# Mutating a nanobody against a phage tail terminator

The target was the tail terminator of an unclassified Caudoviricetes phage.

Target sequence: MAIKDISEYAISEDSMSLVRLLEETLENVIALFESHGVPLPERRYWMLGPEVPEDCAQVVVAYVQSYLGIPGDQAAEAQNCNSPRTAVLNIVITRDYPMGERARPVSPERIMQASDWPAVDASVLSWGLNTIGSYGGMQPGPMIATVYVNAPSGAVQSTVLNLSVVVP

Starting nanobody, numbered sequentially along the chain: EVQLLESGGGLVQPGGSLRLSCAASGRTGSIFSMAWFRQAPGKERELVSEIFSDGDTTYADSVKGRFTISRDNSKNTLYLQMNSLKPEDTAVYYCNAILQSGVTFAFYWGQGTLVTVSS

Nothing here was measured; all structures and outcomes are computed predictions.

## Trial 1: V103S, T104H, F105L

This variant was predicted to bind far less strongly than the baseline, the starting nanobody. Originally, CDR3 ran alongside a target strand, with Val103 and Phe105 hydrogen-bonded backbone to backbone with target Val147 and Ala145. Thr104 hydrogen-bonded to target Thr146, and the Phe105 ring lay against target Ser126, Leu129 and Ala145. The variant could not be placed reliably, and no single mutation could be blamed.

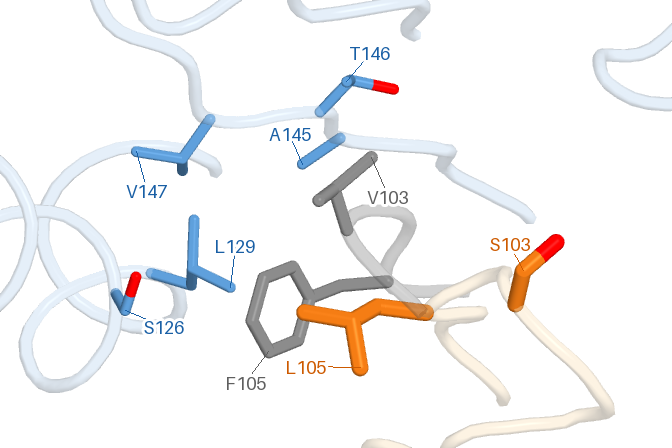
F105L and V103S overlaid on the earlier pose near target Leu129, Ala145 and Val147, with old side chains gray, new ones orange and target residues blue. In every panel, a dashed line is a polar contact in that particular model; the text follows the consensus of the predictions, so the two can differ.

## Trial 2: E50Y

The model estimated that E50Y greatly diminished binding. Glu50, in CDR2, had rested against target Asn130 and hydrogen-bonded to it, as a carboxylate readily does with an amide. With tyrosine, no convincing complex emerged. I suspected that the bulky ring both lost that bond and crowded the asparagine.

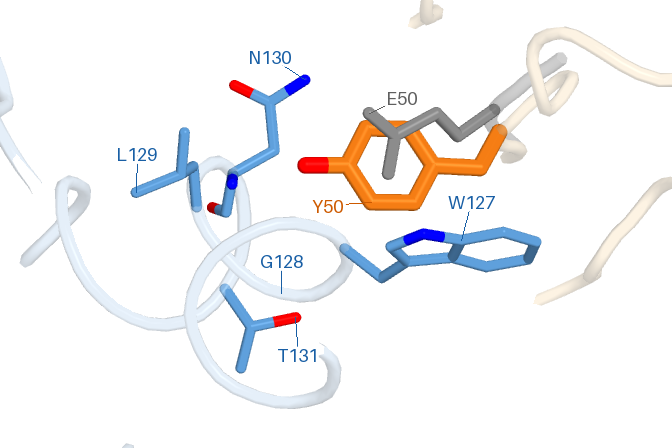
E50Y overlaid on the earlier pose near target Trp127 and Asn130.

## Trial 3: I98L, T104S, F107I

Carrying these CDR3 mutations, the modelled complex appeared far less stable than the baseline. Leu98 kept target Leu129 but lost Asn130, while Ile107 held target Met143 but lost Leu129. Ser104 preserved the hydrogen bond to target Thr146. Elsewhere, the binder's Phe37 gained target Ser134 and its Phe32 left Ser126. Thinner packing on the target helix was a plausible cause.

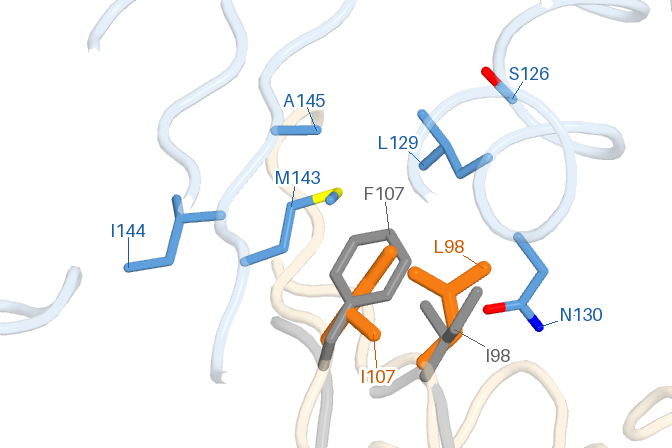
F107I and I98L near target Leu129, Asn130 and Met143.

## Trial 4: I98V

With I98V alone, the predicted interface was likely weaker than the baseline's. Ile98 had covered target Leu129 and Asn130; valine, a carbon shorter, only grazed Asn130. Framework Arg45 picked up target Pro140, evidently without compensating. The position seemed to need isoleucine's reach.

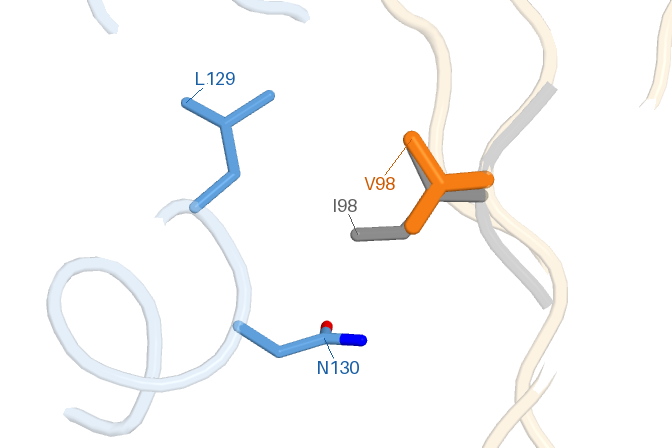
I98V beside target Leu129 and Asn130.

## Trial 5: F107K

The F107K variant was predicted to bind more strongly, and became the baseline. In CDR3, Phe107 had leaned on target Leu129 and Met143. Lysine gave up Leu129, kept both the packing and the backbone bond with Met143, and added a hydrogen bond to target Asn130. A long aliphatic stem with a polar tip apparently suited this mixed surface. Meanwhile, the binder's Arg45 settled against target Pro140, and its Thr104 lost the bond to Thr146.

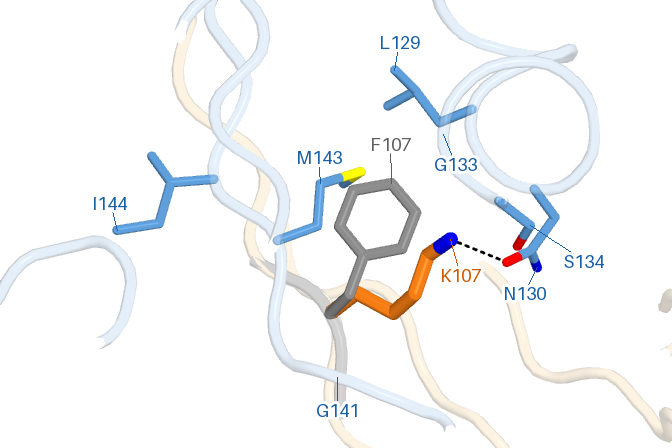
F107K among target Leu129, Asn130 and Met143.

## Trial 6: F32L

By the model's estimate, F32L cut binding sharply. Phe32, in CDR1, had sat against Ser126 and Trp127 on the target helix. Leucine left no dependable pose. It is still hydrophobic, so the broad, flat face of the ring was probably what mattered beside the tryptophan.

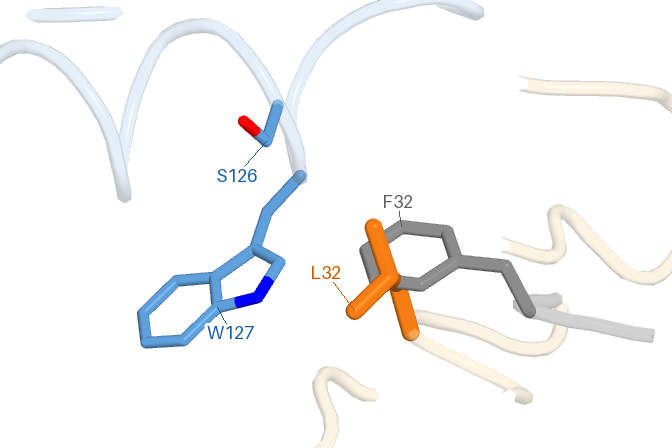
F32L beside target Ser126 and Trp127.

## Trial 7: V103P, F105P, K107D

The predicted complex looked much less stable with this trio, and its arrangement was uncertain. All three binder positions had made backbone hydrogen bonds to the target, at Val147, Ala145 and Met143 respectively. Proline lacks an amide hydrogen and fits paired strands poorly, while aspartate has neither lysine's length nor its donor group. Any of these could have contributed.

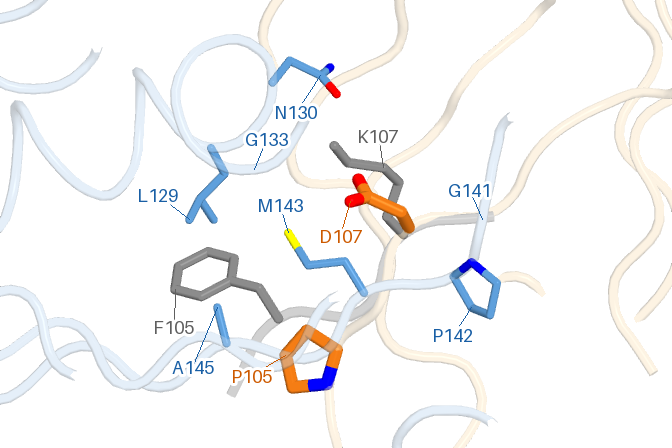
F105P and K107D overlaid on the earlier pose near target Asn130, Met143 and Ala145.

## Trial 8: F52I, N96F, A106Y

The computed interface was likely far poorer than the baseline's. Phe52 in CDR2 had packed against target Trp127, Asn96 in CDR3 had hydrogen-bonded to target Asn130, and Ala106 had just brushed target Met143 and Ile144. The mutations removed an aromatic partner and a polar one while adding bulk. Without a trustworthy pose, I could not separate their effects.

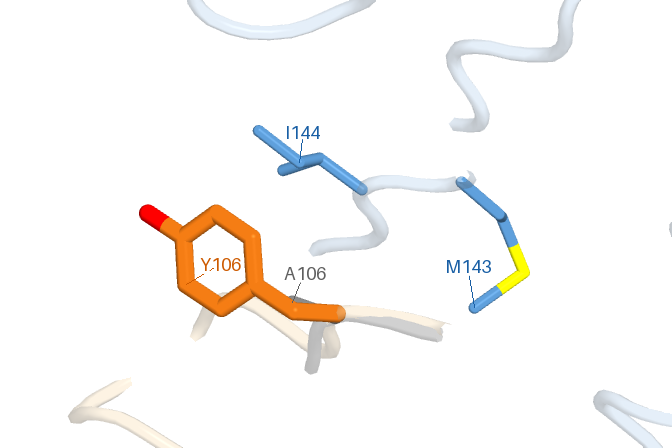
A106Y overlaid on the earlier pose near target Met143 and Ile144.

## Trial 9: S33Y, F52I, N96L

This variant was expected to bind much more weakly, and the model found no firm placement for it. Ser33, in CDR1, had only skimmed target Asn130, where a tyrosine might not fit. As in trial 8, the binder also lost its ring against target Trp127 and its Asn96 bond to Asn130. That overlap was suggestive, though neither position was tested alone.

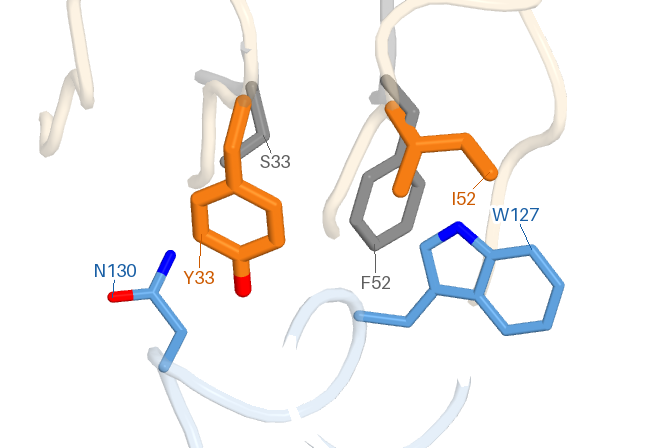
F52I and S33Y overlaid on the earlier pose near target Trp127 and Asn130.

## Trial 10: G29D, D56S, A106V

The model estimated that these mutations boosted binding, and all three entered the baseline. Binder positions 29 in CDR1 and 56 in CDR2 made no lasting target contact before or after. Val106, however, packed against target Ile144, which alanine had hardly reached. Valine is hydrophobic and favors strands, making it the likeliest contributor, although no variant isolated it.

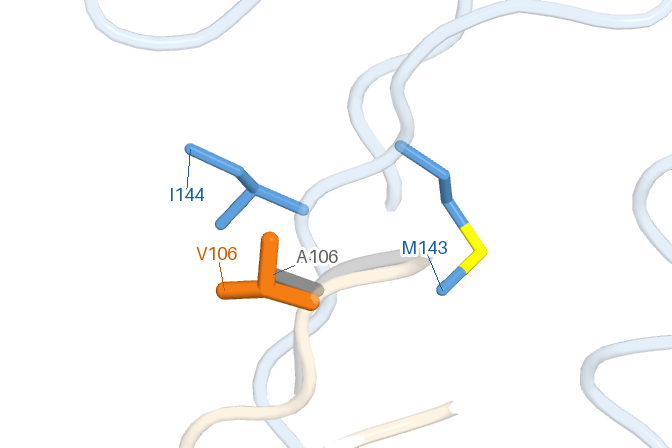
A106V beside target Met143 and Ile144.

## Trial 11: F105Y

With F105Y, the modelled complex appeared about as stable as the baseline, which was retained. Tyrosine kept phenylalanine's packing against target Ser126, Leu129, Ala145 and Val147, along with the backbone bond to Ala145. Its hydroxyl added a hydrogen bond to Ser126, perhaps only repaying the cost of leaving water.

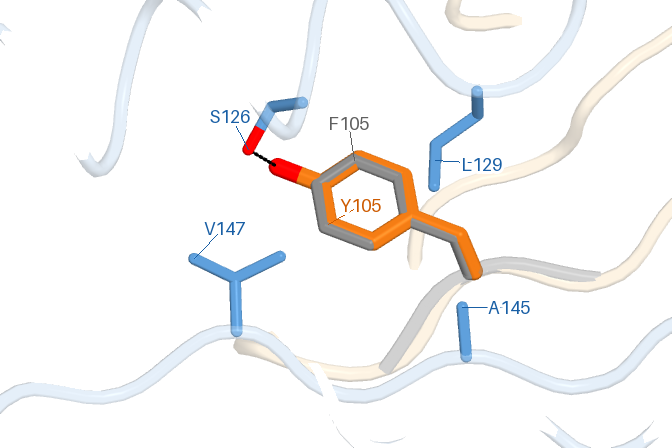
F105Y among target Ser126, Leu129, Ala145 and Val147.

## Trial 12: F32Y, V103L, K107L

This combination likely made a weaker predicted interface than the baseline. Tyr32 kept its packing and added hydrogen bonding to target Trp127, and the binder's Thr104 regained its bond to Thr146. But Leu103 lost valine's packing on target Thr146, and Leu107 could not replace lysine's bond to target Asn130. The backbone pairing survived, so these side-chain losses may have outweighed the gains.

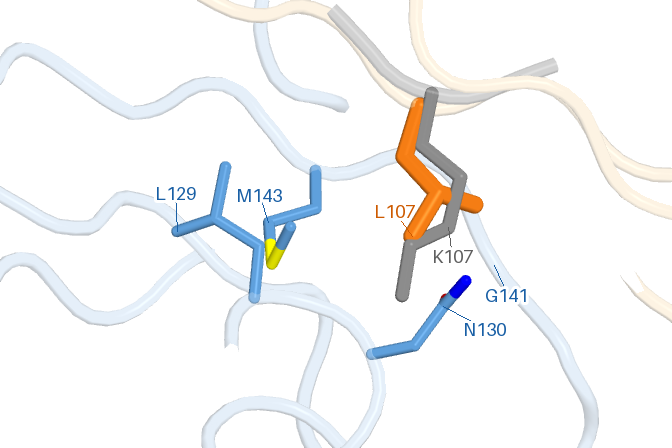
K107L near target Leu129, Asn130 and Met143.

## Trial 13: F105L

On its own, F105L left predicted binding far weaker. Leucine retained target Leu129 and the backbone bond to Ala145, but lost the ring's packing on Ser126, Ala145 and Val147. The binder's Val103 also lost its backbone bond to Val147, suggesting that the ring had helped hold the strands together. A new salt bridge from framework Glu44 to target Arg20, and packing of CDR2 Asp54 on target Trp127, did not make up the difference.

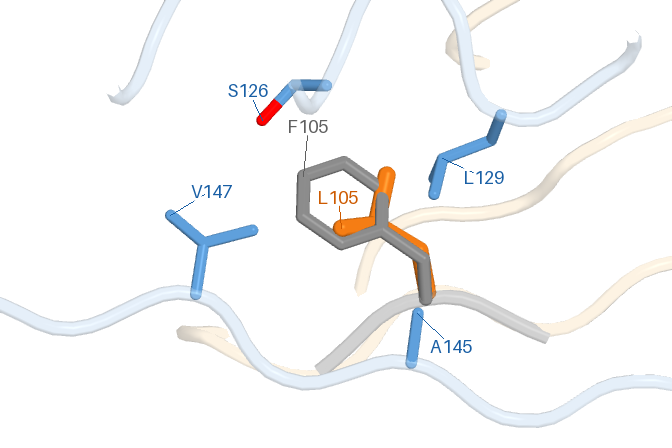
F105L among target Ser126, Leu129, Ala145 and Val147.

## Trial 14: T104N, F105W, V106I

The model estimated a steep drop in binding and offered no reliable pose. In the baseline, Thr104 lightly touched target Ile144 through Thr146, Phe105 lay between the target's helix and strand, and Val106 rested on Ile144. Tryptophan may have been too large, and asparagine favors strands less than threonine does, but the individual effects remained unresolved.

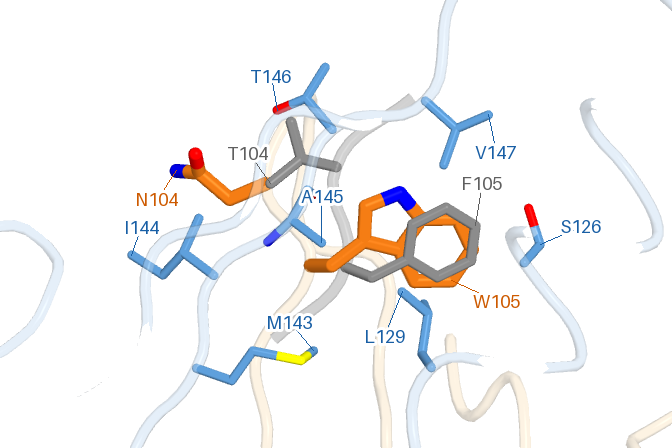
F105W and T104N overlaid on the earlier pose near target Leu129, Ala145 and Thr146.

## Trial 15: F105D

Carrying F105D, the computed complex appeared far less stable, with no well-defined binding mode. A short, charged side chain replaced the ring that had covered target Leu129, Ala145 and Val147. That presumably sacrificed the packing and made the greasy patch costly to bury.

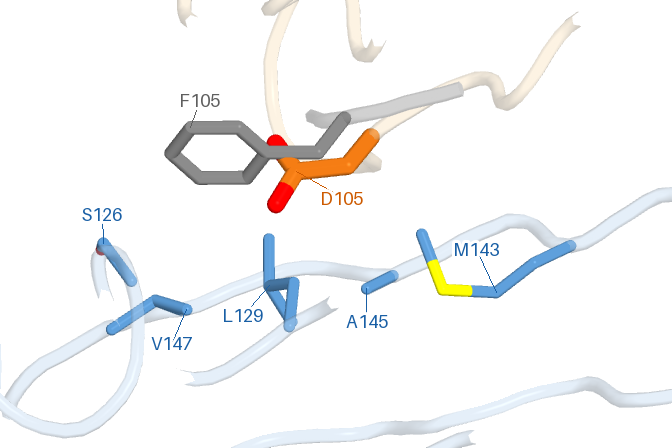
F105D overlaid on the earlier pose near target Leu129, Ala145 and Val147.

## Trial 16: T104Y

The predicted interface with T104Y was likely much worse than the baseline's. Thr104 had touched the target strand only lightly, and tyrosine made no persistent contact. Yet the pose shifted: the binder's Phe32 left target Trp127, and its Val103 lost both the packing on Thr146 and the backbone bond to Val147. Threonine's own faint contacts did not explain so large an effect.

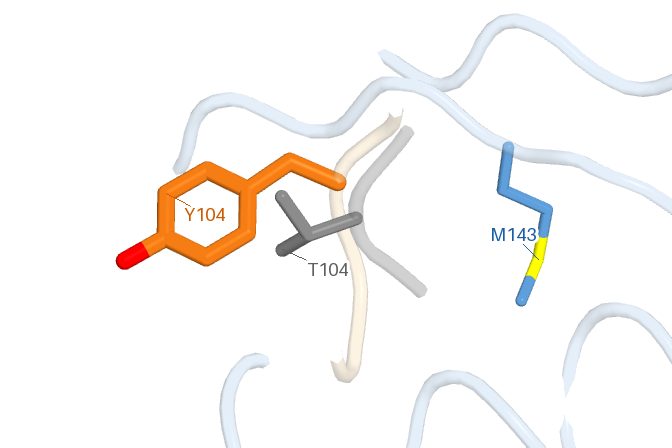
T104Y near target Met143, with the old binder overlaid on the new pose.

## Trial 17: F52L, I98S, T104I

This variant was predicted to bind far less tightly and could not be positioned with confidence. It removed the Phe52 ring from target Trp127, shrank Ile98 away from target Leu129 and Asn130, and put isoleucine beside the target strand. Since even valine at 98 had lowered predicted binding, serine was a reasonable suspect, though not the only one.

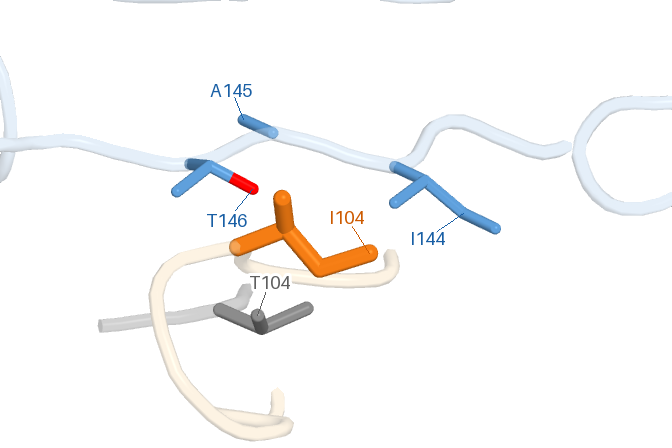
T104I overlaid on the earlier pose near target Ile144, Ala145 and Thr146.

## Trial 18: F52I, D54H, F105W

The model estimated that this set severely reduced binding, again leaving the pose undetermined. In CDR2, Phe52 had packed on target Trp127 and Asp54 had grazed it. Changing both while enlarging Phe105 may have disturbed the fit at the helix and the strand together. F52I and F105W had appeared only in combinations, so neither could be singled out.

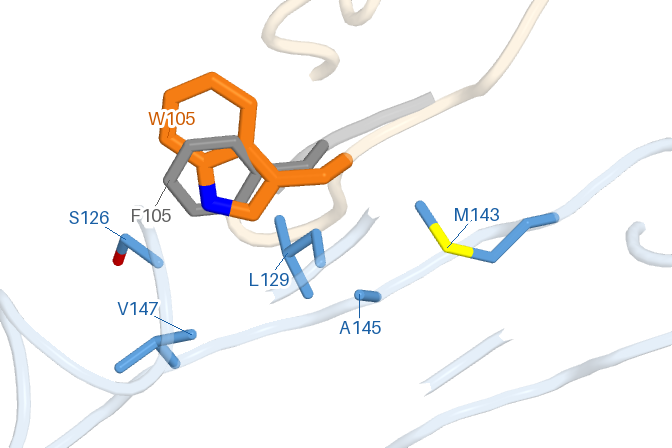
F105W overlaid on the earlier pose near target Ser126, Leu129 and Ala145.

## The resulting design and what the target wants

The best design came from trial 10 and carried G29D, D56S, A106V and F107K. It was predicted to bind far better than the starting nanobody, with a confidently modelled interface.

Final sequence: EVQLLESGGGLVQPGGSLRLSCAASGRTDSIFSMAWFRQAPGKERELVSEIFSDGSTTYADSVKGRFTISRDNSKNTLYLQMNSLKPEDTAVYYCNAILQSGVTFVKYWGQGTLVTVSS

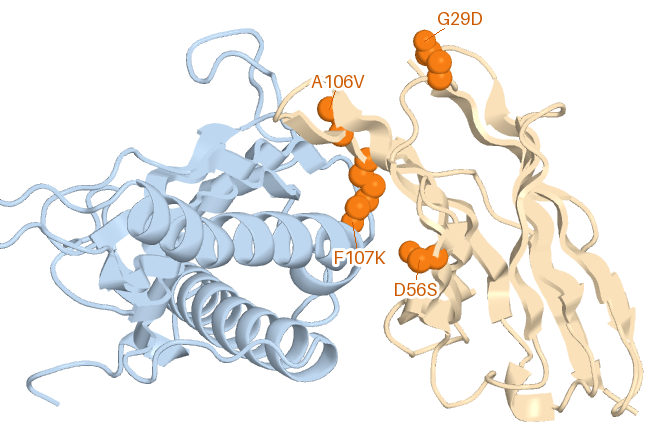
The final complex, with the target pale blue, the binder pale orange and side chains that differ from the start as orange spheres.

The predictions favored a CDR3 paired with the target strand, using the backbones of binder residues 103, 105 and 107 against Val147, Ala145 and Met143. Position 105 called for phenylalanine or tyrosine, spanning target Ser126, Leu129, Ala145 and Val147. Around it, the best design kept Val103 on target Thr146, a compact Thr104, and Val106 on target Ile144. Framework Arg45 and Trp109 covered the target loop at Pro140 and Gly141.

On the helix, the models favored the binder's aromatic Phe32 and Phe52 against target Trp127, and a full-length Ile98 against Leu129 and Asn130. Target Asn130 preferred polar partners: Glu50, Asn96 and Lys107 all hydrogen-bonded to it, with framework Phe37 packed alongside. The evidence for positions 52, 96, 103 and 106 came only from combined mutations.

The clearest things to avoid, by these predictions, were leucine at binder position 32 or 105, aspartate at 105, valine at 98 and tyrosine at 50 or 104. Prolines in the paired strand were also suspect. An extra hydrogen bond was not enough by itself; the favored designs kept the aromatic packing and the strand pairing intact.